Student: The target is a CopG family transcriptional regulator from Rhizobium.

Target sequence: MEGTKVLISLNDDDITIVTDAVRQWCCERKLDIDSIQGRHAITVAVDLVQLNTGRDRLFSELSKQLDDR

Starting binder: KRTYTVEFPFSDSEEEIDDVLNGRGEPFDKLEAVIDSMADGDEKKKEKMRKALREAIEEAKRAGMKNLAAILKAIAMAIVIAIFIILKT

Predicted starting complex, target first:
């Protein structure tokens, strides 16, 4: 029985992929990763990785969702 | 290959919501255990993540959140964000 709910599960590769995508997104917009926009970008990127978005598509999907705002 | 997992026992009671928001109970203890695991013995990482935990709790209170799963996800996300910021400084 799964009496435990897994909320977030990331491995070292996922962390690297998220970090690279968010740094790139922030760099292009001259944003600090520790800013409100940077923290939001991390949130979206983590959600995308949880949905098994591949590393080649992560940045484009991240930009799409963030630009939709 | 290391995996960072935030897990929580199934429970959706208002008592557990109140316990987590006040920093007590088994759900809160589980969140602290996740912090210890992710910090990997680094006391500076641990303190940063505990700060993120406290800040996420305060934000959930301010927003009036009533869904335990949403509260726990918001807290877990805040802890994960702190890890990314720490690892890249």
């Amino acid at each position: 029985m799964e009496g435990t709910k897994v909320l977030i599960s990331l491995n070292d590769d996922d962390i690297t992929i998220v970090t690279d995508a968010v740094r790139q997104w922030c760099c292009e917009r001259k944003l600090d990763i520790d800013s409100i926009q940077g923290r939001h970008a991390i949130t979206v990127a983590v959600d995308l990785v949880q949905l098994n978005t591949g590393r080649d598509r992560l940045f484009s999907e991240l930009s799409k969702q963030l630009d939709d705002r | 290959k290391r995996t960072y997992t935030v897990e929580f026992p199934f429970s959706d009671s208002e008592e557990e919501i109140d316990d987590v928001l006040n920093g007590r109970g088994e759900p809160f203890d589980k969140l602290e255990a996740v912090i210890d695991s992710m910090a990997d013995g680094d006391e500076k990482k641990k303190e940063k993540m505990r700060k993120a935990l406290r800040e996420a709790i305060e934000e959930a209170k301010r927003a009036g959140m009533k869904n335990l799963a949403a509260i726990l996800k918001a807290i877990a996300m805040a802890i994960v964000i702190a890890i990314f910021i720490i690892l890249k400084t």

Tutor: All structures and outcomes here come from comparing computed models of the complex, not from measurements.

Student: What does the first step, E7F+F8V in the binder's first strand, do?

Tutor: Predicted affinity is about the same, so the start remains the current lead. F7 touches target T4 and V6, as E7 did. V8 keeps the backbone hydrogen bond to target K5 and adds packing against K5 and L7, with no net benefit from the pair.

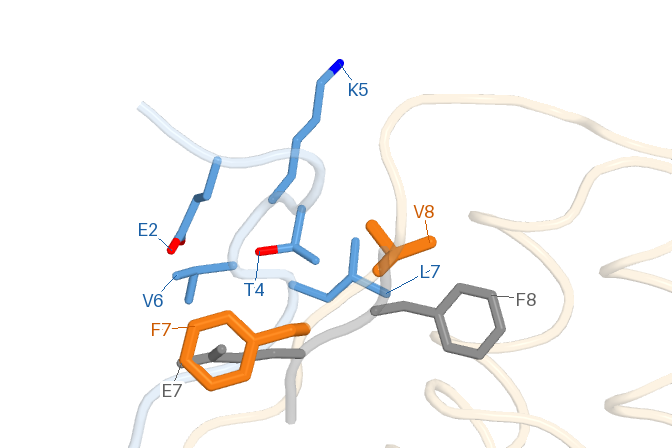
E7F+F8V near target T4, K5, V6 and L7, with old side chains gray, new ones orange and target residues blue. Dashes in these pictures mark polar contacts in a single prediction; the text follows the consensus of the predictions, so the two can differ.

Student: And V6I+F8L, in the same strand?

Tutor: Predicted affinity is higher, and this becomes the current lead. Both positions keep their backbone bonds. L8 gains packing against target L7, while I6 loses valine's contact with target I8. Leucine may suit that nonpolar neighbour, but neither change can be credited alone.

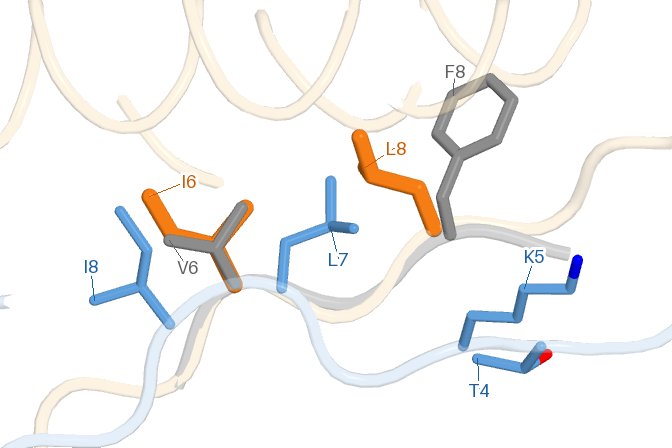
V6I+F8L beside target T4, K5, L7 and I8.

Student: What about V80F+F84N in the binder's fourth helix?

Tutor: Predicted affinity is far lower. In the lead, V80 touches target I8, and F84 lies against target L10, I15, V18, I42 and V46. The variant cannot be placed reliably, so its contacts are unknown. Crowding at 80 or a polar group at 84 could be responsible.

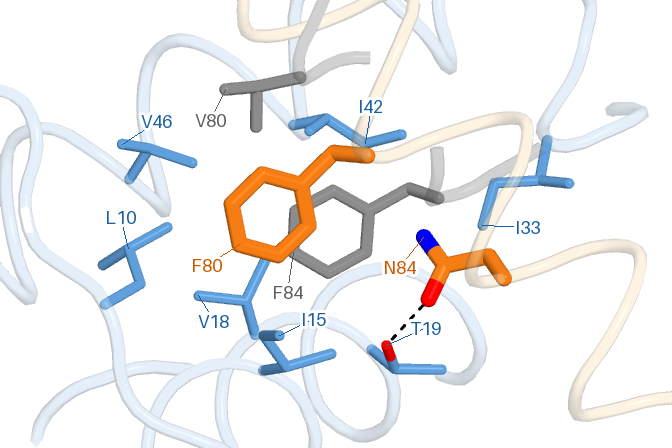
V80F+F84N with target L10, I15, V18, I42 and V46.

Student: How does F84Q fare alone?

Tutor: It also gives far lower predicted affinity, with no dependable binding arrangement. Glutamine's amide needs hydrogen-bond partners, which the hydrophobic patch around binder F84 probably cannot supply.

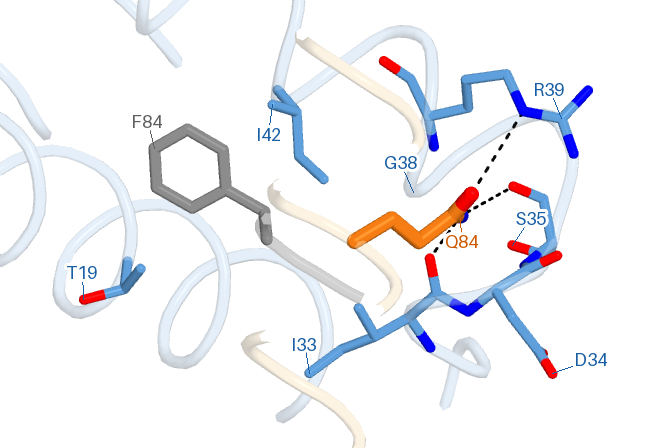
F84Q with target T19, I33, D34, R39 and I42.

Student: And E7K+F84A, in the strand and helix?

Tutor: This pair lowers predicted affinity. A84 reaches only target I42, so alanine probably leaves much of the patch uncovered. K7 still touches target T4 and V6 but loses K5, and may share the blame.

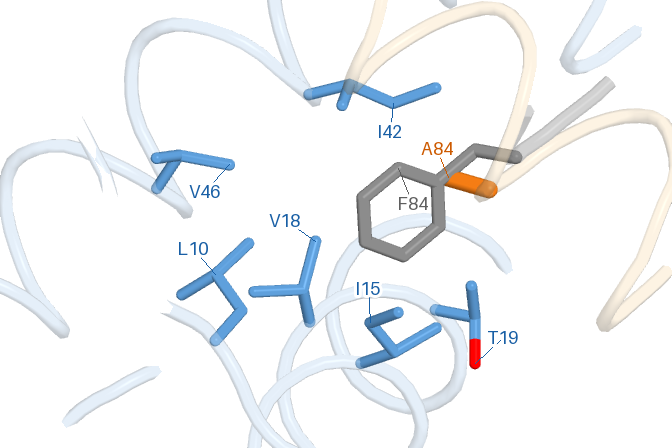
F84A among target L10, I15, V18, I42 and V46.

Student: What happens with K1S+K88A, near the binder's two ends?

Tutor: Predicted affinity rises, and both changes join the current lead. S1 rests against target D12, which K1 only grazed. A88 keeps the contact with target I33 and adds a hydrogen bond from its backbone to target R23. Removing a positive charge near that arginine may help, though the two changes are not separated.

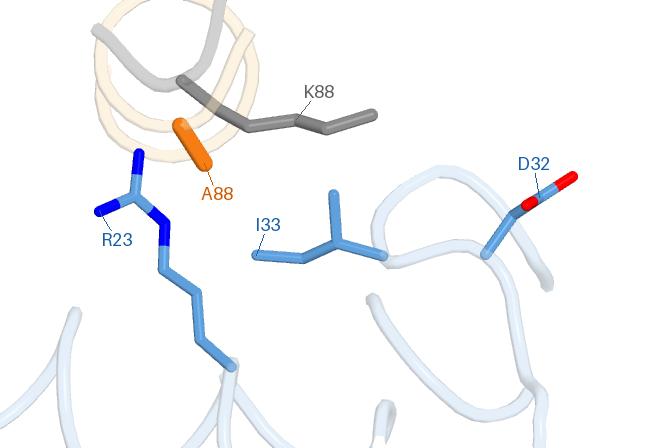
K88A near target R23, D32 and I33.

Student: What about S1Y+R2K in the opening loop?

Tutor: The result is lower predicted affinity. Y1 still touches target D12, and K2 retains arginine's backbone bonds to it, so the contacts don't explain the loss.

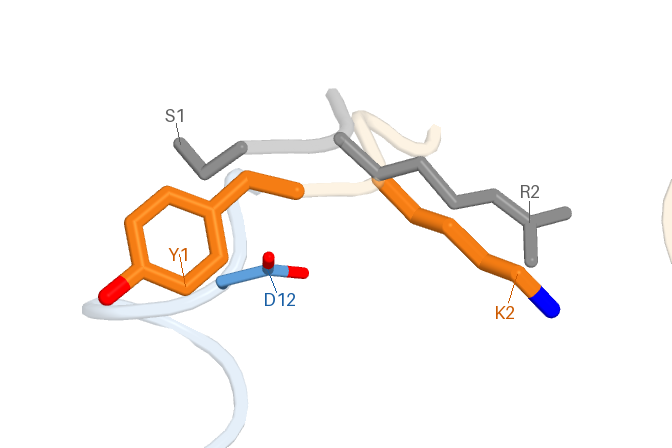
S1Y+R2K beside target D12.

Student: And L72R, in the fourth helix?

Tutor: Predicted affinity falls. L72 packs against target V6, whereas arginine only brushes target T4 and L7. Binder K73 also loses target I8, although binder I6 gains it. A long, charged side chain seems a poor substitute for leucine against this strand.

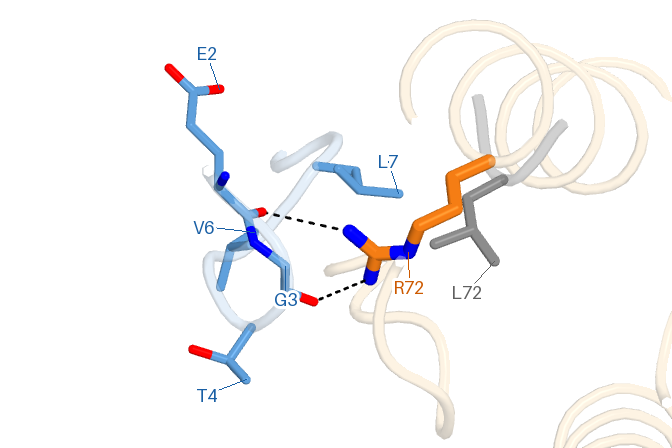
L72R with target T4, V6 and L7.

Student: How does L8F+I81L, in the strand and helix, compare?

Tutor: It is lower in predicted affinity. In this lead, L8 bonds to and packs against target V6; F8 instead bonds to target K5 and touches L7. L81 meets target R39 and I42, as isoleucine did. Either the shifted strand contacts or the different branching at 81 could matter.

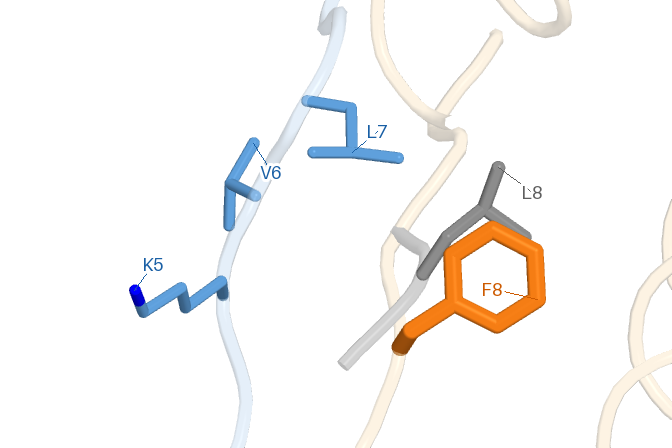
L8F beside target K5, V6 and L7.

Student: What does I81T do by itself?

Tutor: It lowers predicted affinity. Threonine still touches target R39 and I42, so the partners alone give no explanation. Being smaller and more polar, it may cover I42 and the arginine's carbon chain less well.

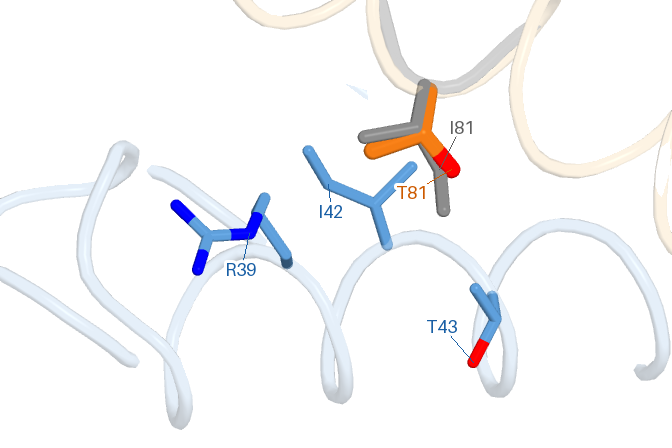
I81T near target R39, I42 and T43.

Student: And T5V, in the first strand?

Tutor: Predicted affinity hardly moves, and the lead keeps T5. Valine has a similar shape but no hydroxyl, so it loses the hydrogen bond to target S9 and only skims that strand. The bond apparently adds little, perhaps because water can replace it.

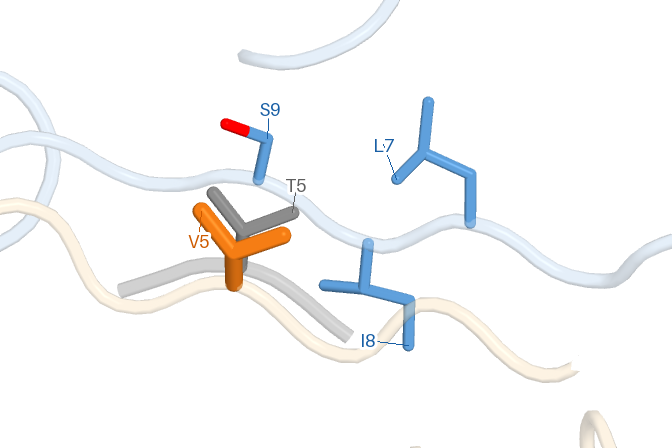
T5V alongside target L7, I8 and S9.

Student: What about I6V+T89N, in the strand and tail?

Tutor: Predicted affinity comes out lower. V6 keeps the backbone bond to target I8 and adds one to L7, while residue 89 stays at the fringe near target I33. These contacts offer no clear cause.

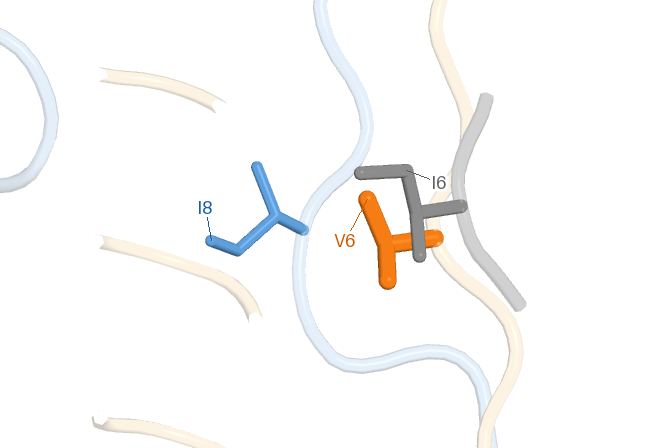
I6V next to target I8.

Student: And I6E alone?

Tutor: That lowers predicted affinity too. E6 bonds to and touches target L7 but loses the backbone bond to target I8, and binder R2 loses its backbone pairing with target D12. A charge here may disturb how the two strands align.

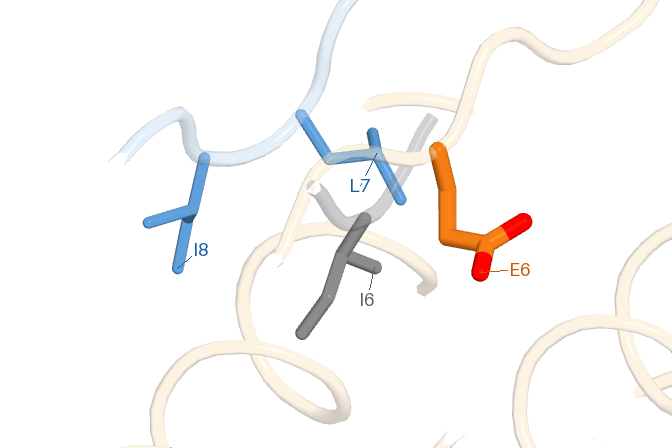
I6E beside target L7 and I8.

Student: What does F84V do in the fourth helix?

Tutor: Predicted affinity is far higher, making this the current lead. V84 keeps target V18 and I42, gains T19, and gives up L10, I15 and V46. Elsewhere, binder Y4 gains a hydrogen bond and packing with target D12, and binder L72 meets target L7, though some contacts go, including binder A88's bond to target R23.

Valine may let the whole binder settle better than bulky phenylalanine, while offering more nonpolar surface than alanine and avoiding a buried amide. A residue that touches more neighbours does not necessarily fit better.

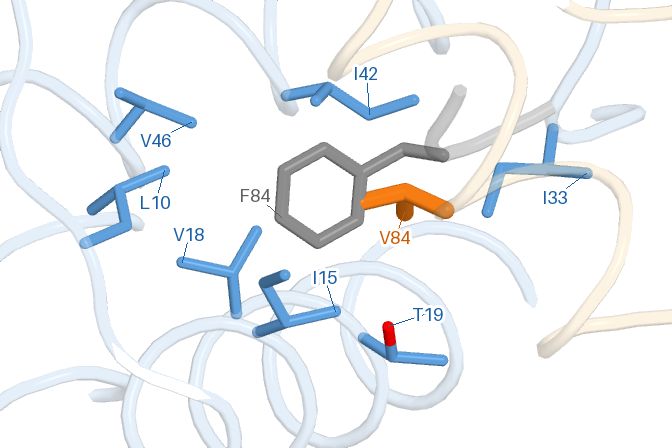
F84V among target L10, I15, V18, T19, I42 and V46.

Student: How about F10K+M38I, in a loop and the second helix?

Tutor: Predicted affinity is essentially unchanged, so neither is kept. K10 holds on to target G3 but loses E2, and I38 loses methionine's faint contact with target I15. Both positions seem tolerant, unless their effects cancel.

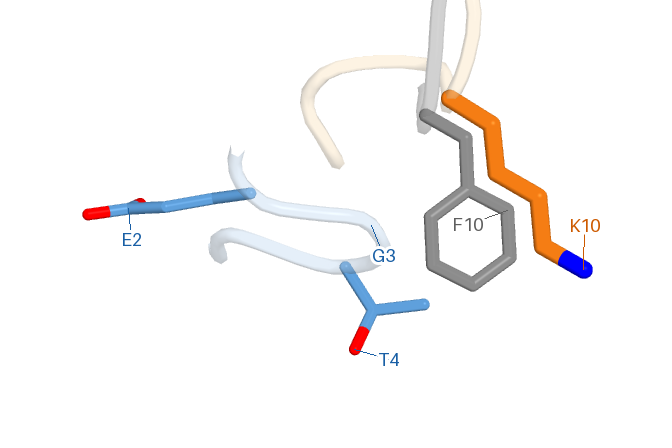
F10K near target E2, G3 and T4.

Student: And R2K+I85F, in the opening loop and fourth helix?

Tutor: Together they lower predicted affinity. K2 keeps the backbone bonds to target D12, and F85 meets the same target residues as isoleucine: I33, D34, R39 and I42. However, binder A76 loses target I8 and binder V84 loses target V18. The ring may nudge the helix away, though losing arginine could also contribute.

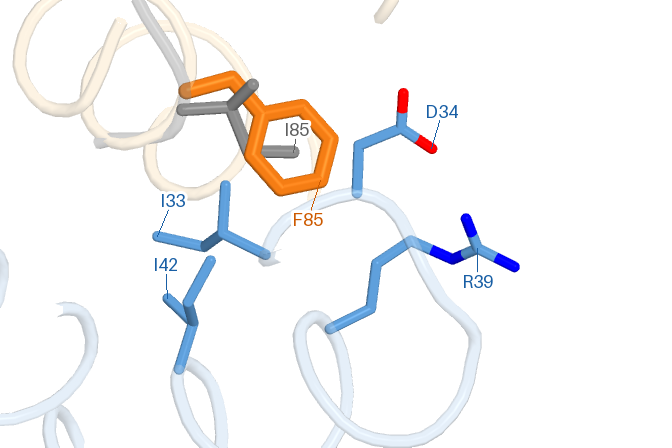
I85F with target I33, D34, R39 and I42.

Student: What comes of R2H+E7D, in the loop and strand?

Tutor: Predicted affinity is far lower. H2 preserves the backbone bonds to target D12, but D7 loses glutamate's packing against target T4 and V6. Binder L72 and V84 also lose target L7 and V18, respectively. Aspartate has the same charge but may be too short; its share of the loss is unknown.

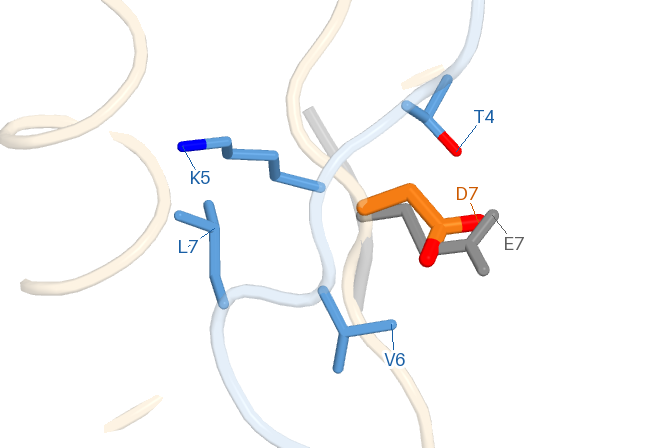
E7D alongside target T4, K5, V6 and L7.

Student: And R2S on its own?

Tutor: Predicted affinity drops. The backbone bonds to target D12 persist, while binder A76 loses target I8 and binder T5 gains packing against target S9. Arginine's long, positive side chain may suit the acidic D12. Both lysine variants also fare worse, hinting that charge is not enough, but each carries another change.

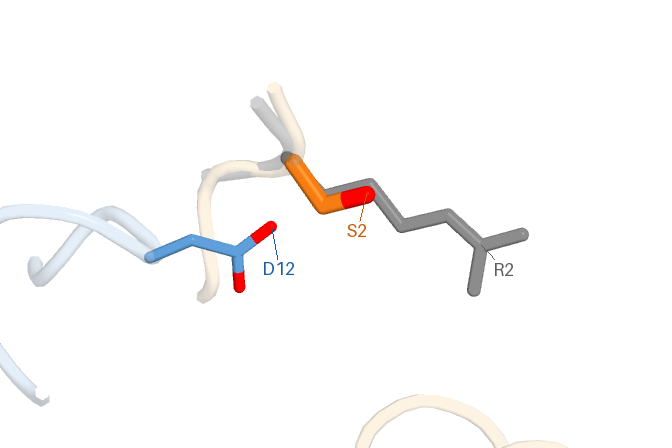
R2S beside target D12.

Student: What about Y4N+I6W in the first strand?

Tutor: This step gives far lower predicted affinity. N4 keeps the backbone bond to target L10 but loses tyrosine's hydrogen bond to target D12 and its packing against D12 and I15. W6 touches target I8 but no longer bonds to its backbone. Both the missing ring at 4 and the added bulk at 6 are plausible causes.

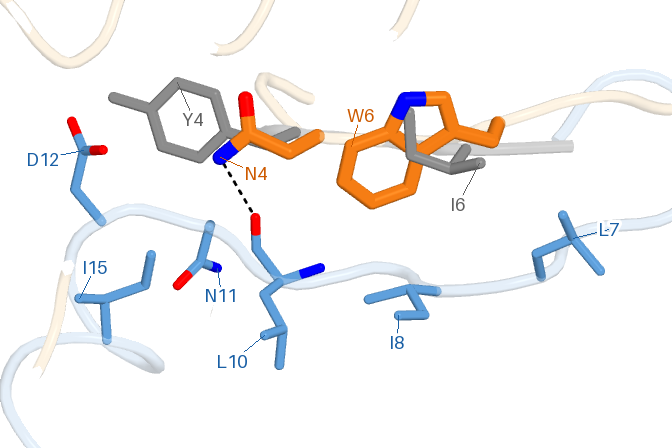
Y4N+I6W with target L7, I8, L10, D12 and I15.

Student: Which design ranks best overall?

Tutor: The one carrying K1S+V6I+F8L+F84V+K88A. Its predicted affinity is far higher than the start's, and its interface is modelled with confidence.

Final sequence: SRTYTIELPFSDSEEEIDDVLNGRGEPFDKLEAVIDSMADGDEKKKEKMRKALREAIEEAKRAGMKNLAAILKAIAMAIVIAIVIILAT

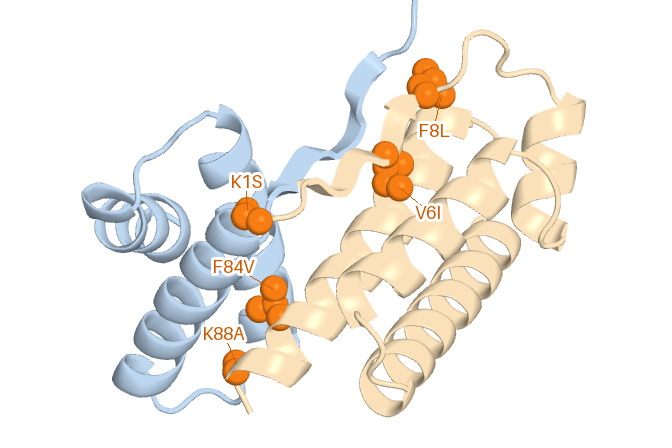
The whole final complex, with the target pale blue, the binder pale orange and side chains that differ from the start as orange spheres.

Student: So what does this target want from a binder?

Tutor: The predictions favor a strand and its preceding loop that pair with the target's backbone from K5 to D12, plus a helix that covers the neighbouring hydrophobic surface. Along that first binder segment, they favor arginine at 2, tyrosine at 4, isoleucine at 6, leucine at 8 and a side chain at 7 long enough to reach target T4 and V6. Much of that evidence comes from paired changes, as does the preference for small residues at 1 and 88.

On the binder's helix, the clearest preference is compact, nonpolar valine at 84, against target V18, T19 and I42. Leucine at 72 and isoleucine at 81 are favored too, as is probably isoleucine at 85. Binder A76, M77 and V80 add packing, and K73 forms a salt bridge with target D47, though none is varied alone.

The predictions argue against an amide at 84, glutamate at 6, arginine at 72, threonine at 81 and serine at 2, and less directly against large rings at 6, 80 and 85. Binder positions 5, 10 and 38 appear to leave the most freedom.